# Mutating an antibody Fv against Pseudomonas acyl carrier protein

The target was an acyl carrier protein from Pseudomonas, possibly one domain of a larger chain. Its site combined a loop near the N-terminus with neighbouring helical surfaces, presenting aromatic, polar and charged side chains.

Target sequence: MLTQTCPTFSAGELSRWLATRIADYVNLPLDAIEPDVPLSEYGLDSVYALTLVGEVGTHLGMAVDPTVIWDFPTLRTLAQALASNAGSC

Starting antibody Fv, heavy and light variable domains: VH: EVQLQQSGPELVQPGASVKISCKTSGYTFTDDSMHWVKQSHGKSLEWIGGINTDTDRTSYKQSFKDKATLTVDKSSSTAYMELNSLTSEDSAVYYCATGNFEYWGQGTLVTVSA VL: DILLTQSPAILSVSPGERVSFSCRASQSVSTDLHWFQQRINGSPRLLIEYAKHLASGIPSRFSGSGSGTDFTLTINSVESEDIADYYCQQYIGGLATFGSGTKLEIK

The two are predicted to dock like this:
Amino acid sequence: MLTQTCPTFSAGELSRWLATRIADYVNLPLDAIEPDVPLSEYGLDSVYALTLVGEVGTHLGMAVDPTVIWDFPTLRTLAQALASNAGSC
Amino acid sequence: EVQLQQSGPELVQPGASVKISCKTSGYTFTDDSMHWVKQSHGKSLEWIGGINTDTDRTSYKQSFKDKATLTVDKSSSTAYMELNSLTSEDSAVYYCATGNFEYWGQGTLVTVSA
Amino acid sequence: DILLTQSPAILSVSPGERVSFSCRASQSVSTDLHWFQQRINGSPRLLIEYAKHLASGIPSRFSGSGSGTDFTLTINSVESEDIADYYCQQYIGGLATFGSGTKLEIK
């Protein structure tokens, strides 16, 4: 049986979750992940960027266009973009 | 400081409806979703549903889809939950909570008299 | 539907003891597992989010660990103010589930 969820995540909720994923990957405290720093400055490589897109898709319960990370390269802008897509369900 | 202030206790008859309010302050209302949680006396917490306060999109636990209706009023920064067709099984404390569940209201006791 | 099973149902301790709370998910929730404290007559209080990250204002004696299906909340030296019910919660896909809870008591 296929069940489609329609998540209600806000940009704030997604930002917090993304920060935990990035902090875990780069082995930094959560409060070291700042909303307006480009994600590339944390040393994320392209392999992790694809891994993160997969985690986002699982978290939201929907397919996510992998270009979103390049189009919205900070925590704040990525979270806002993802929240807009979740809101359109 | 963030506050979620819920409406006061309700004593209602079976078959009636009740609408509980959750008025917020100390943050931008549309920046965070709102969730509702039921706790029967001496029992665990049970998630009812959530609402995106900017888009009005809702998500419900399946067992509450015909029981609860979530709404918001952006102009007053207030979320509402309406419970319909009340029975004694609906007697509980009901909480509102922000989307990360960091801030909670004080709870609203609903008692459905026999 | 994801079930969260907490064990034991009751923990009885003396102040200063180290205690651990178990939460098991019926299927993997990755790290989307959160812990709450509820004191008598109080609202739930977020302790740990995303398995291991302390919420704002939570004392460092609290810690969390785990991923997938098995999660642990630990208090490394229990204080009297920690007497409460403890719940785990997951929120994957926008659908939340709470565990049945573990009560922490004083001996």

Residues are numbered sequentially along each chain, not by an antibody scheme. All structures and binding effects described here were computed, and none was measured. Each variant was compared with its parent, the best design up to that point.

## Light Leu95Ile

Light Leu95Ile left predicted affinity about the same, and the parent was kept. The leucine in CDR-L3 had no consistent contact with the target, and isoleucine only grazed target Thr5. Rearranging a hydrophobic side chain so far out on the rim probably buried little new surface.

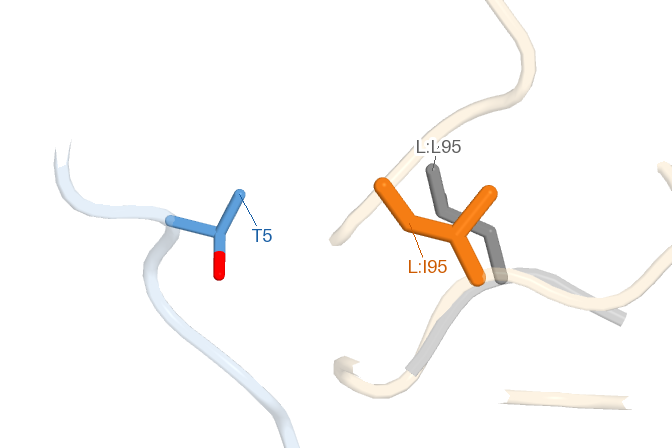
Light Leu95Ile beside target Thr5, with the old side chain gray, the new one orange and target residues blue. These views use one predicted model apiece and draw its polar contacts as dashes; the text goes by what most predictions agree on, which may be fewer bonds.

## Heavy Arg57Ser and Asn100Leu

With heavy Arg57Ser and Asn100Leu, computed binding held steady, so neither was adopted. The CDR-H2 arginine had rested against target Cys6 and Gly87 and hydrogen-bonded to the backbone of Ala86 and Gly87; serine bonded to the target's Pro7 backbone instead. In CDR-H3, leucine lay against target Glu13 and Arg16, where asparagine had only brushed Glu13. Gains and losses may have cancelled.

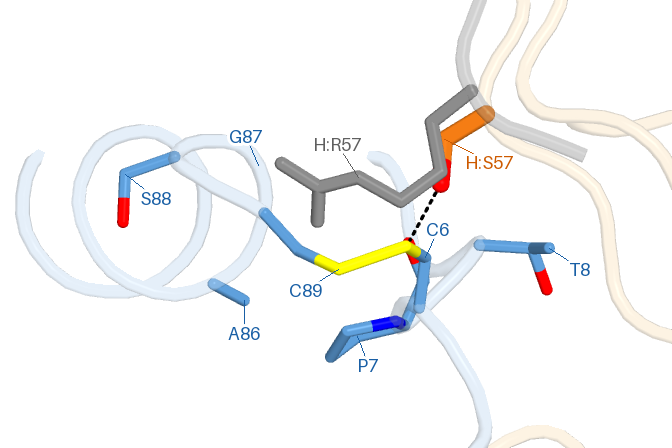
Heavy Arg57Ser with target residues including Cys6, Pro7, Ala86 and Gly87.

## Heavy Ser33Thr and light His53Asp

Combining heavy Ser33Thr with light His53Asp gave a predicted loss, and the parent stayed. The CDR-H1 serine had hydrogen-bonded to target Glu13, while the CDR-L2 histidine had touched target Thr20 and Leu30 and bonded to Asp24. The variant could not be placed reliably. Aspartate might have repelled target Asp24, or threonine's extra methyl might have crowded its surroundings.

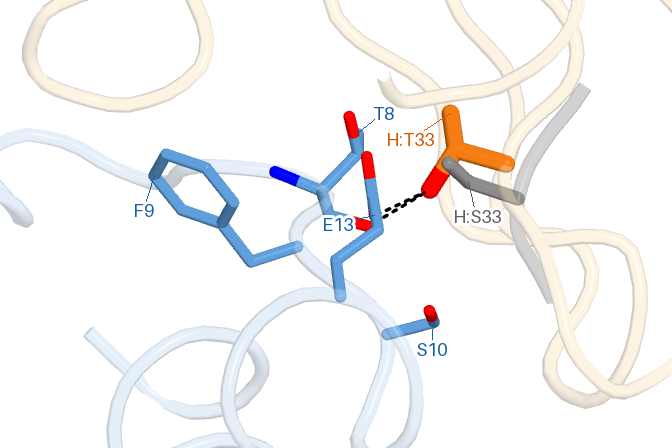
Heavy Ser33Thr near target Thr8, Phe9, Ser10 and Glu13.

## Heavy Thr58Lys

Heavy Thr58Lys made no appreciable difference to predicted affinity and was dropped. This CDR-H2 threonine had skimmed target Cys6 and Thr8, and lysine skimmed only Thr8. The added positive charge found no acidic partner on the target.

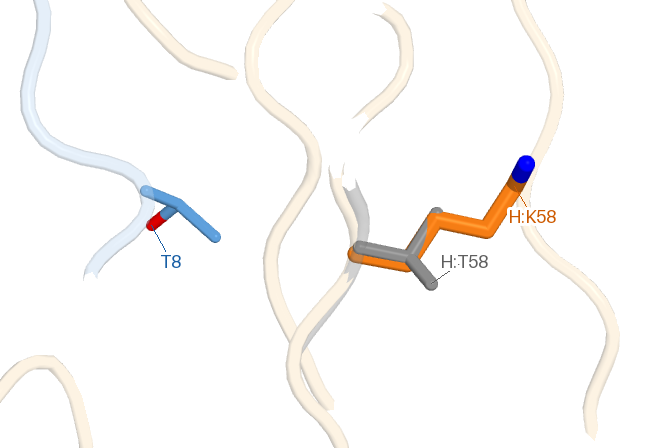
Heavy Thr58Lys beside target Thr8.

## Light Glu49Lys and Ile92Leu

Computed binding stayed level with light Glu49Lys and Ile92Leu, and the parent remained. Reversing the framework glutamate's charge removed its salt bridge to target Arg16, but heavy Asp32 formed one instead, perhaps compensating. In CDR-L3, leucine sat more closely against target Thr58 than isoleucine had.

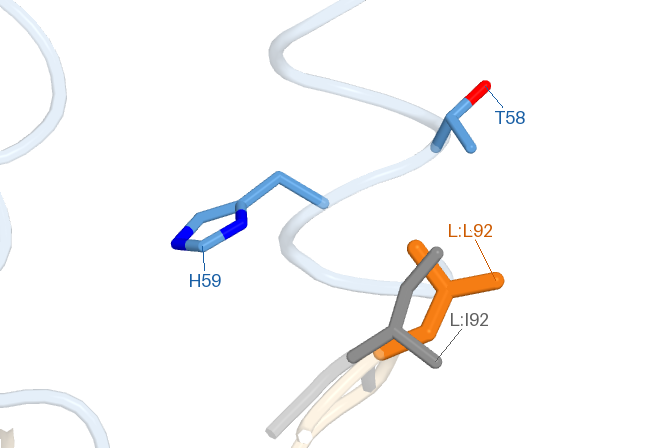
Light Ile92Leu with target Thr58 and His59.

## Light Tyr50Phe and His53Arg

Light Tyr50Phe and His53Arg together raised predicted affinity, and this variant became the parent. Both lay in CDR-L2. Phenylalanine kept tyrosine's contacts with target Trp17 and Thr20 and also reached Arg21. Arginine still touched target Thr20, gave up Leu30, and replaced histidine's hydrogen bond to Asp24 with a salt bridge.

The charge pairs around them shifted: light Lys52 released target Asp24, and heavy Asp32 took over target Arg16 from light Glu49. Broader packing and the new charge pairing were both plausible contributors, but this variant could not separate them.

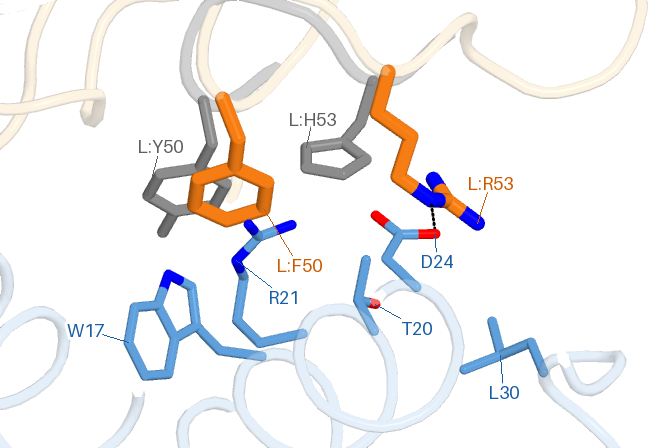
Light Tyr50Phe and His53Arg with target Trp17, Thr20, Arg21, Asp24 and Leu30, the old binder laid onto the new pose.

## Heavy Asn100Phe and light Arg53Tyr

Predicted affinity fell with heavy Asn100Phe and light Arg53Tyr, so both were discarded. Phenylalanine pressed against target Glu13 and Arg16, extending asparagine's slight contact. Tyrosine touched target Leu30 and hydrogen-bonded to Asp24, but could not reproduce arginine's salt bridge. Light Lys52 paired with target Asp24 again, apparently without making up the difference, although either mutation could have caused the decline.

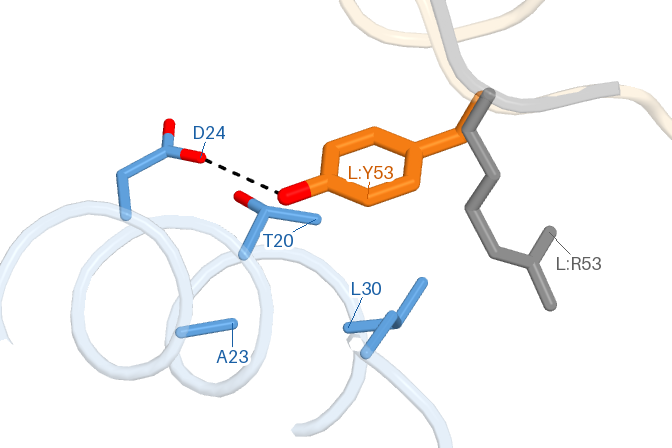
Light Arg53Tyr with target Thr20, Ala23, Asp24 and Leu30, the old binder laid onto the new pose.

## Heavy Ser33Arg and light Gly94Val

Heavy Ser33Arg with light Gly94Val produced a large predicted loss and was set aside. Serine had bonded to target Glu13 through its side chain and backbone, and the CDR-L3 glycine had lain just within reach of target Thr8 and Phe9. No dependable pose emerged. Arginine complemented glutamate in charge but may have been too large, and valine's share was unknown.

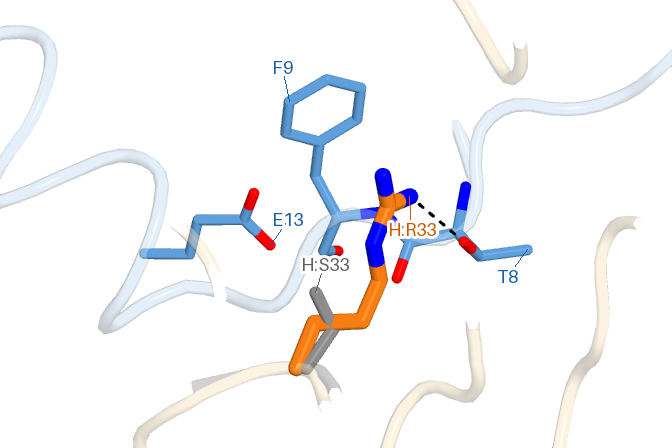
Heavy Ser33Arg near target Thr8, Phe9 and Glu13.

## Light Asp32Asn and Arg53His

Computed binding went down with light Asp32Asn and Arg53His, leaving the parent in place. In CDR-L1, aspartate's hydrogen bond to target His59 gave way to one from asparagine to target Trp17. Histidine scarcely reached target Asp24, losing arginine's salt bridge and its contact with Thr20. Either change could have mattered.

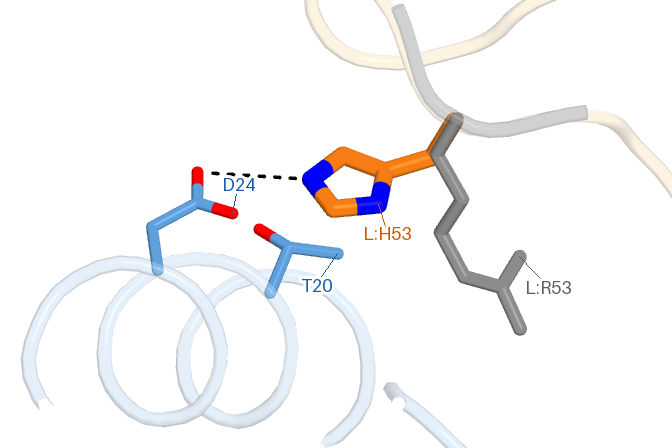
Light Arg53His with target Thr20 and Asp24, the old binder laid onto the new pose.

## Heavy Gly99Glu

Heavy Gly99Glu lowered predicted affinity and was not kept. The CDR-H3 glycine had hardly touched target Glu13. Glutamate gained hydrogen bonds to target Ser10 but put its negative charge against Glu13, which lost its side-chain bond with heavy Ser33. Repulsion and that disruption probably outweighed the new bonds.

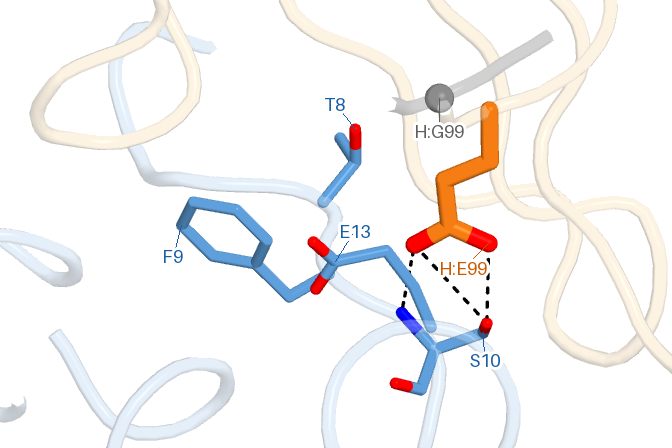
Heavy Gly99Glu with target Thr8, Phe9, Ser10 and Glu13.

## Light Ile92Tyr

A predicted loss followed light Ile92Tyr, and isoleucine was retained. Both side chains rested against target Thr58, so the contacts did not explain the result. Since leucine had been tolerated in a paired variant, this position may have suited an aliphatic group better than a bulky ring.

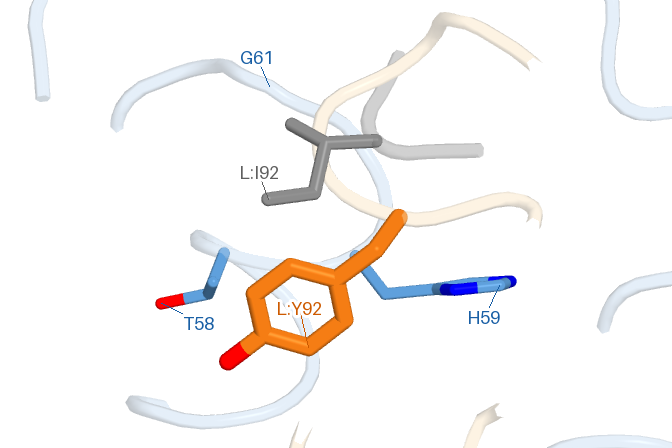
Light Ile92Tyr with target Thr58, His59 and Gly61.

## Light Phe50Met

With light Phe50Met, predicted affinity rose sharply, and the variant became the parent. Methionine kept phenylalanine's contacts with target Trp17 and Arg21 but let go of Thr20. Elsewhere, heavy Asp31 and Asn100 gained hydrogen bonds to the backbone of target Gly12 and Glu13, respectively, and heavy Ser59 met target Thr5.

The local contacts alone did not account for so large a change. A flexible hydrophobic side chain may have fitted against the tryptophan better than either rigid ring, letting the whole Fv settle.

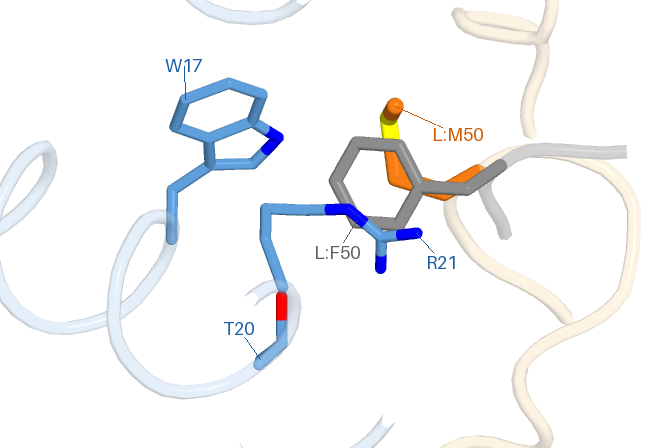
Light Phe50Met with target Trp17, Thr20 and Arg21.

## Light Arg53Lys

Light Arg53Lys brought computed binding down, so arginine stayed. Lysine still touched target Thr20 but lost both the packing and the salt bridge with Asp24. This single mutation suggested that positive charge was not enough: arginine's reach and broad guanidinium group probably mattered, consistent with the declines in the variants that had replaced it with tyrosine or histidine.

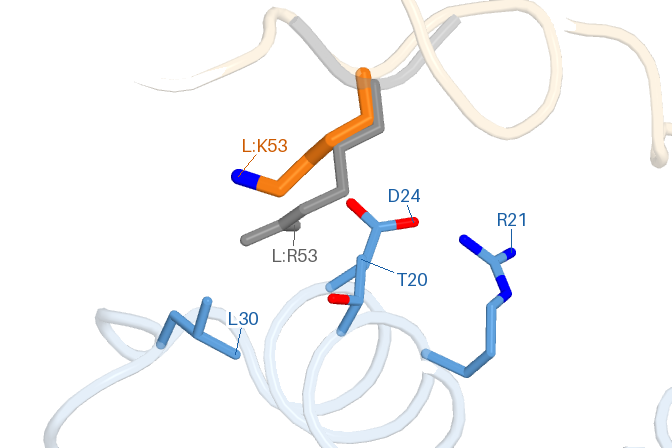
Light Arg53Lys with target Thr20, Arg21, Asp24 and Leu30.

## Heavy Asn100His

Predicted affinity was essentially unchanged by heavy Asn100His, which was not carried forward. Asparagine had touched target Glu13 and bonded to its backbone. Histidine contacted target Phe9, Glu13 and Trp17 and hydrogen-bonded to Glu13 and His59. The cost of burying a polar ring may have offset these additions.

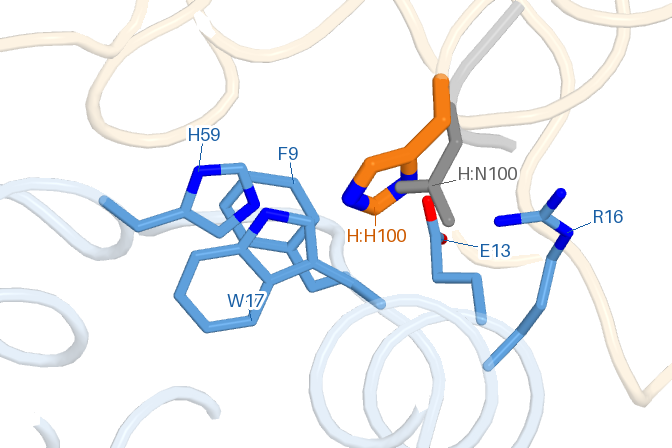
Heavy Asn100His with target Phe9, Glu13, Arg16, Trp17 and His59.

## Light Val29Pro

Light Val29Pro sent computed binding steeply down and was rejected. The CDR-L1 valine had only brushed target Thr58, and proline made no lasting contact. Farther away, heavy Asn100 lost its bond to the target's Glu13 backbone, and heavy Glu102 lost a salt bridge to target Arg16. Proline restricts the backbone and lacks an amide hydrogen, so it may have reshaped the loop and shifted the pose.

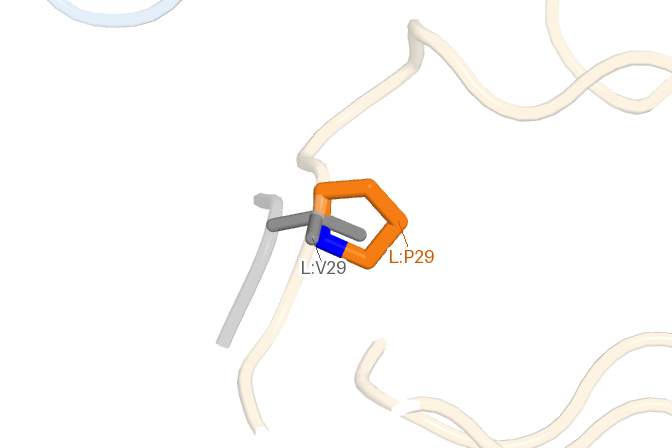
Light Val29Pro, with no target residue close enough to be drawn.

## Light Gly94Asp

Predicted affinity dropped with light Gly94Asp, and the parent was kept. Glycine had only grazed target Phe9, whereas aspartate lay against target Pro7 and Thr8 and hydrogen-bonded to Thr8. However, heavy Asn52 lost its bond to the target's Phe9 backbone, and light Asp32 its packing against target His59. Partly burying a negative charge may have cost more than the new bonds returned.

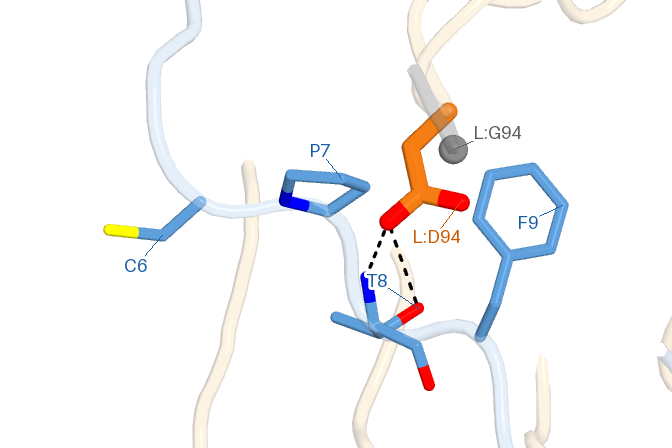
Light Gly94Asp with target Cys6, Pro7, Thr8 and Phe9.

## Light Gly94His

Light Gly94His gave neither a predicted gain nor a loss, so glycine remained. Histidine added packing against target Thr8 and Phe9, with hydrogen bonds to their backbone and to the Thr8 and Glu13 side chains. Its accommodation suggested that aspartate's penalty had come from charge more than size.

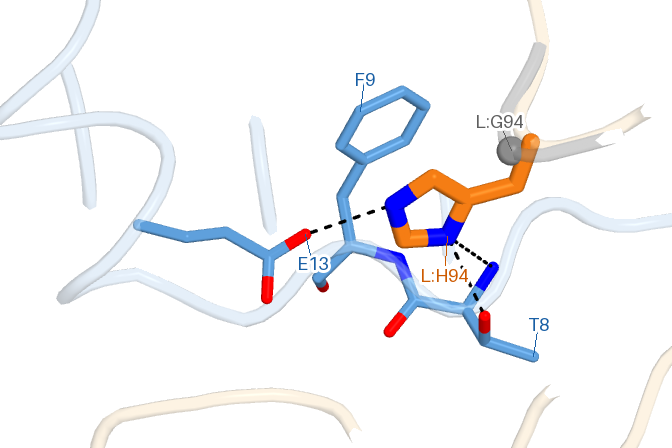
Light Gly94His with target Thr8, Phe9 and Glu13.

## Heavy Ser33Lys and light Asp32Ser

Heavy Ser33Lys and light Asp32Ser caused a large predicted loss, and neither was retained. Heavy Ser33 had hydrogen-bonded to target Ser10 and Glu13, while light Asp32 had touched and bonded to target His59. The variant's placement was too uncertain to assign contacts. Every replacement of heavy Ser33 had ended without a reliable pose, suggesting limited room, though each had come with another mutation.

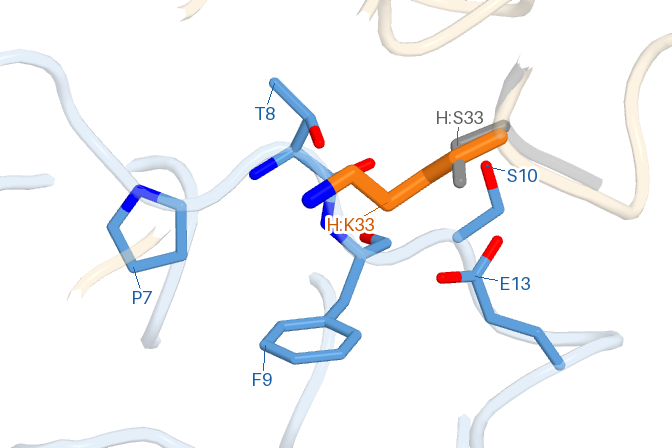
Heavy Ser33Lys near target Pro7, Thr8, Phe9, Ser10 and Glu13, the variant laid onto the earlier design's pose.

## The final design and what the target wants

The best design carried light Tyr50Met and His53Arg, with the heavy chain unchanged. Its predicted affinity was far above that of the starting Fv, and its interface was modelled with confidence.

Final sequence: VH: EVQLQQSGPELVQPGASVKISCKTSGYTFTDDSMHWVKQSHGKSLEWIGGINTDTDRTSYKQSFKDKATLTVDKSSSTAYMELNSLTSEDSAVYYCATGNFEYWGQGTLVTVSA VL: DILLTQSPAILSVSPGERVSFSCRASQSVSTDLHWFQQRINGSPRLLIEMAKRLASGIPSRFSGSGSGTDFTLTINSVESEDIADYYCQQYIGGLATFGSGTKLEIK

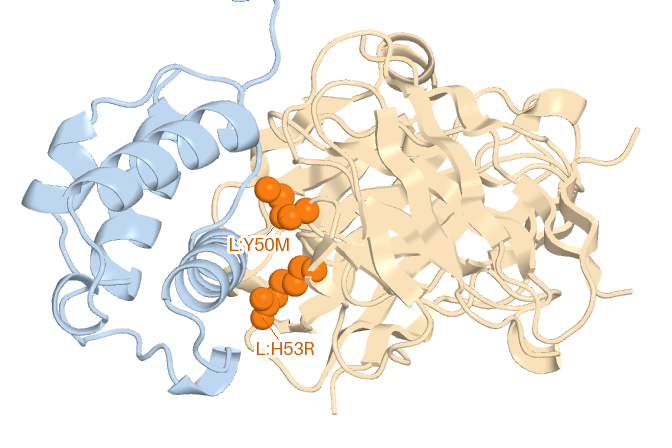
The final complex, with the target pale blue, the binder pale orange and side chains that differ from the start as orange spheres.

The predictions favored a flexible hydrophobic methionine at light 50, against target Trp17 and Arg21, and arginine at light 53, paired with target Asp24. Around target Phe9, Thr58 and His59, they favored keeping light Asp32 as a hydrogen-bond partner, aromatic light Tyr91 and aliphatic light Ile92 for packing, and the backbone bond from light Gly93.

On the heavy chain, the favored design used small polar Ser33 and the backbone of Asp31 to hold the target from Ser10 to Glu13, supported by Asn52 and Asn100. Acidic heavy Asp32 and Glu102 paired with target Arg16.

The predictions argued against acids at heavy 99 or light 94, lysine at light 53, tyrosine at light 92, proline at light 29 and, less certainly, anything larger than serine at heavy 33. Extra contacts alone did not ensure a predicted gain; their fit with the rest of the interface appeared to matter more.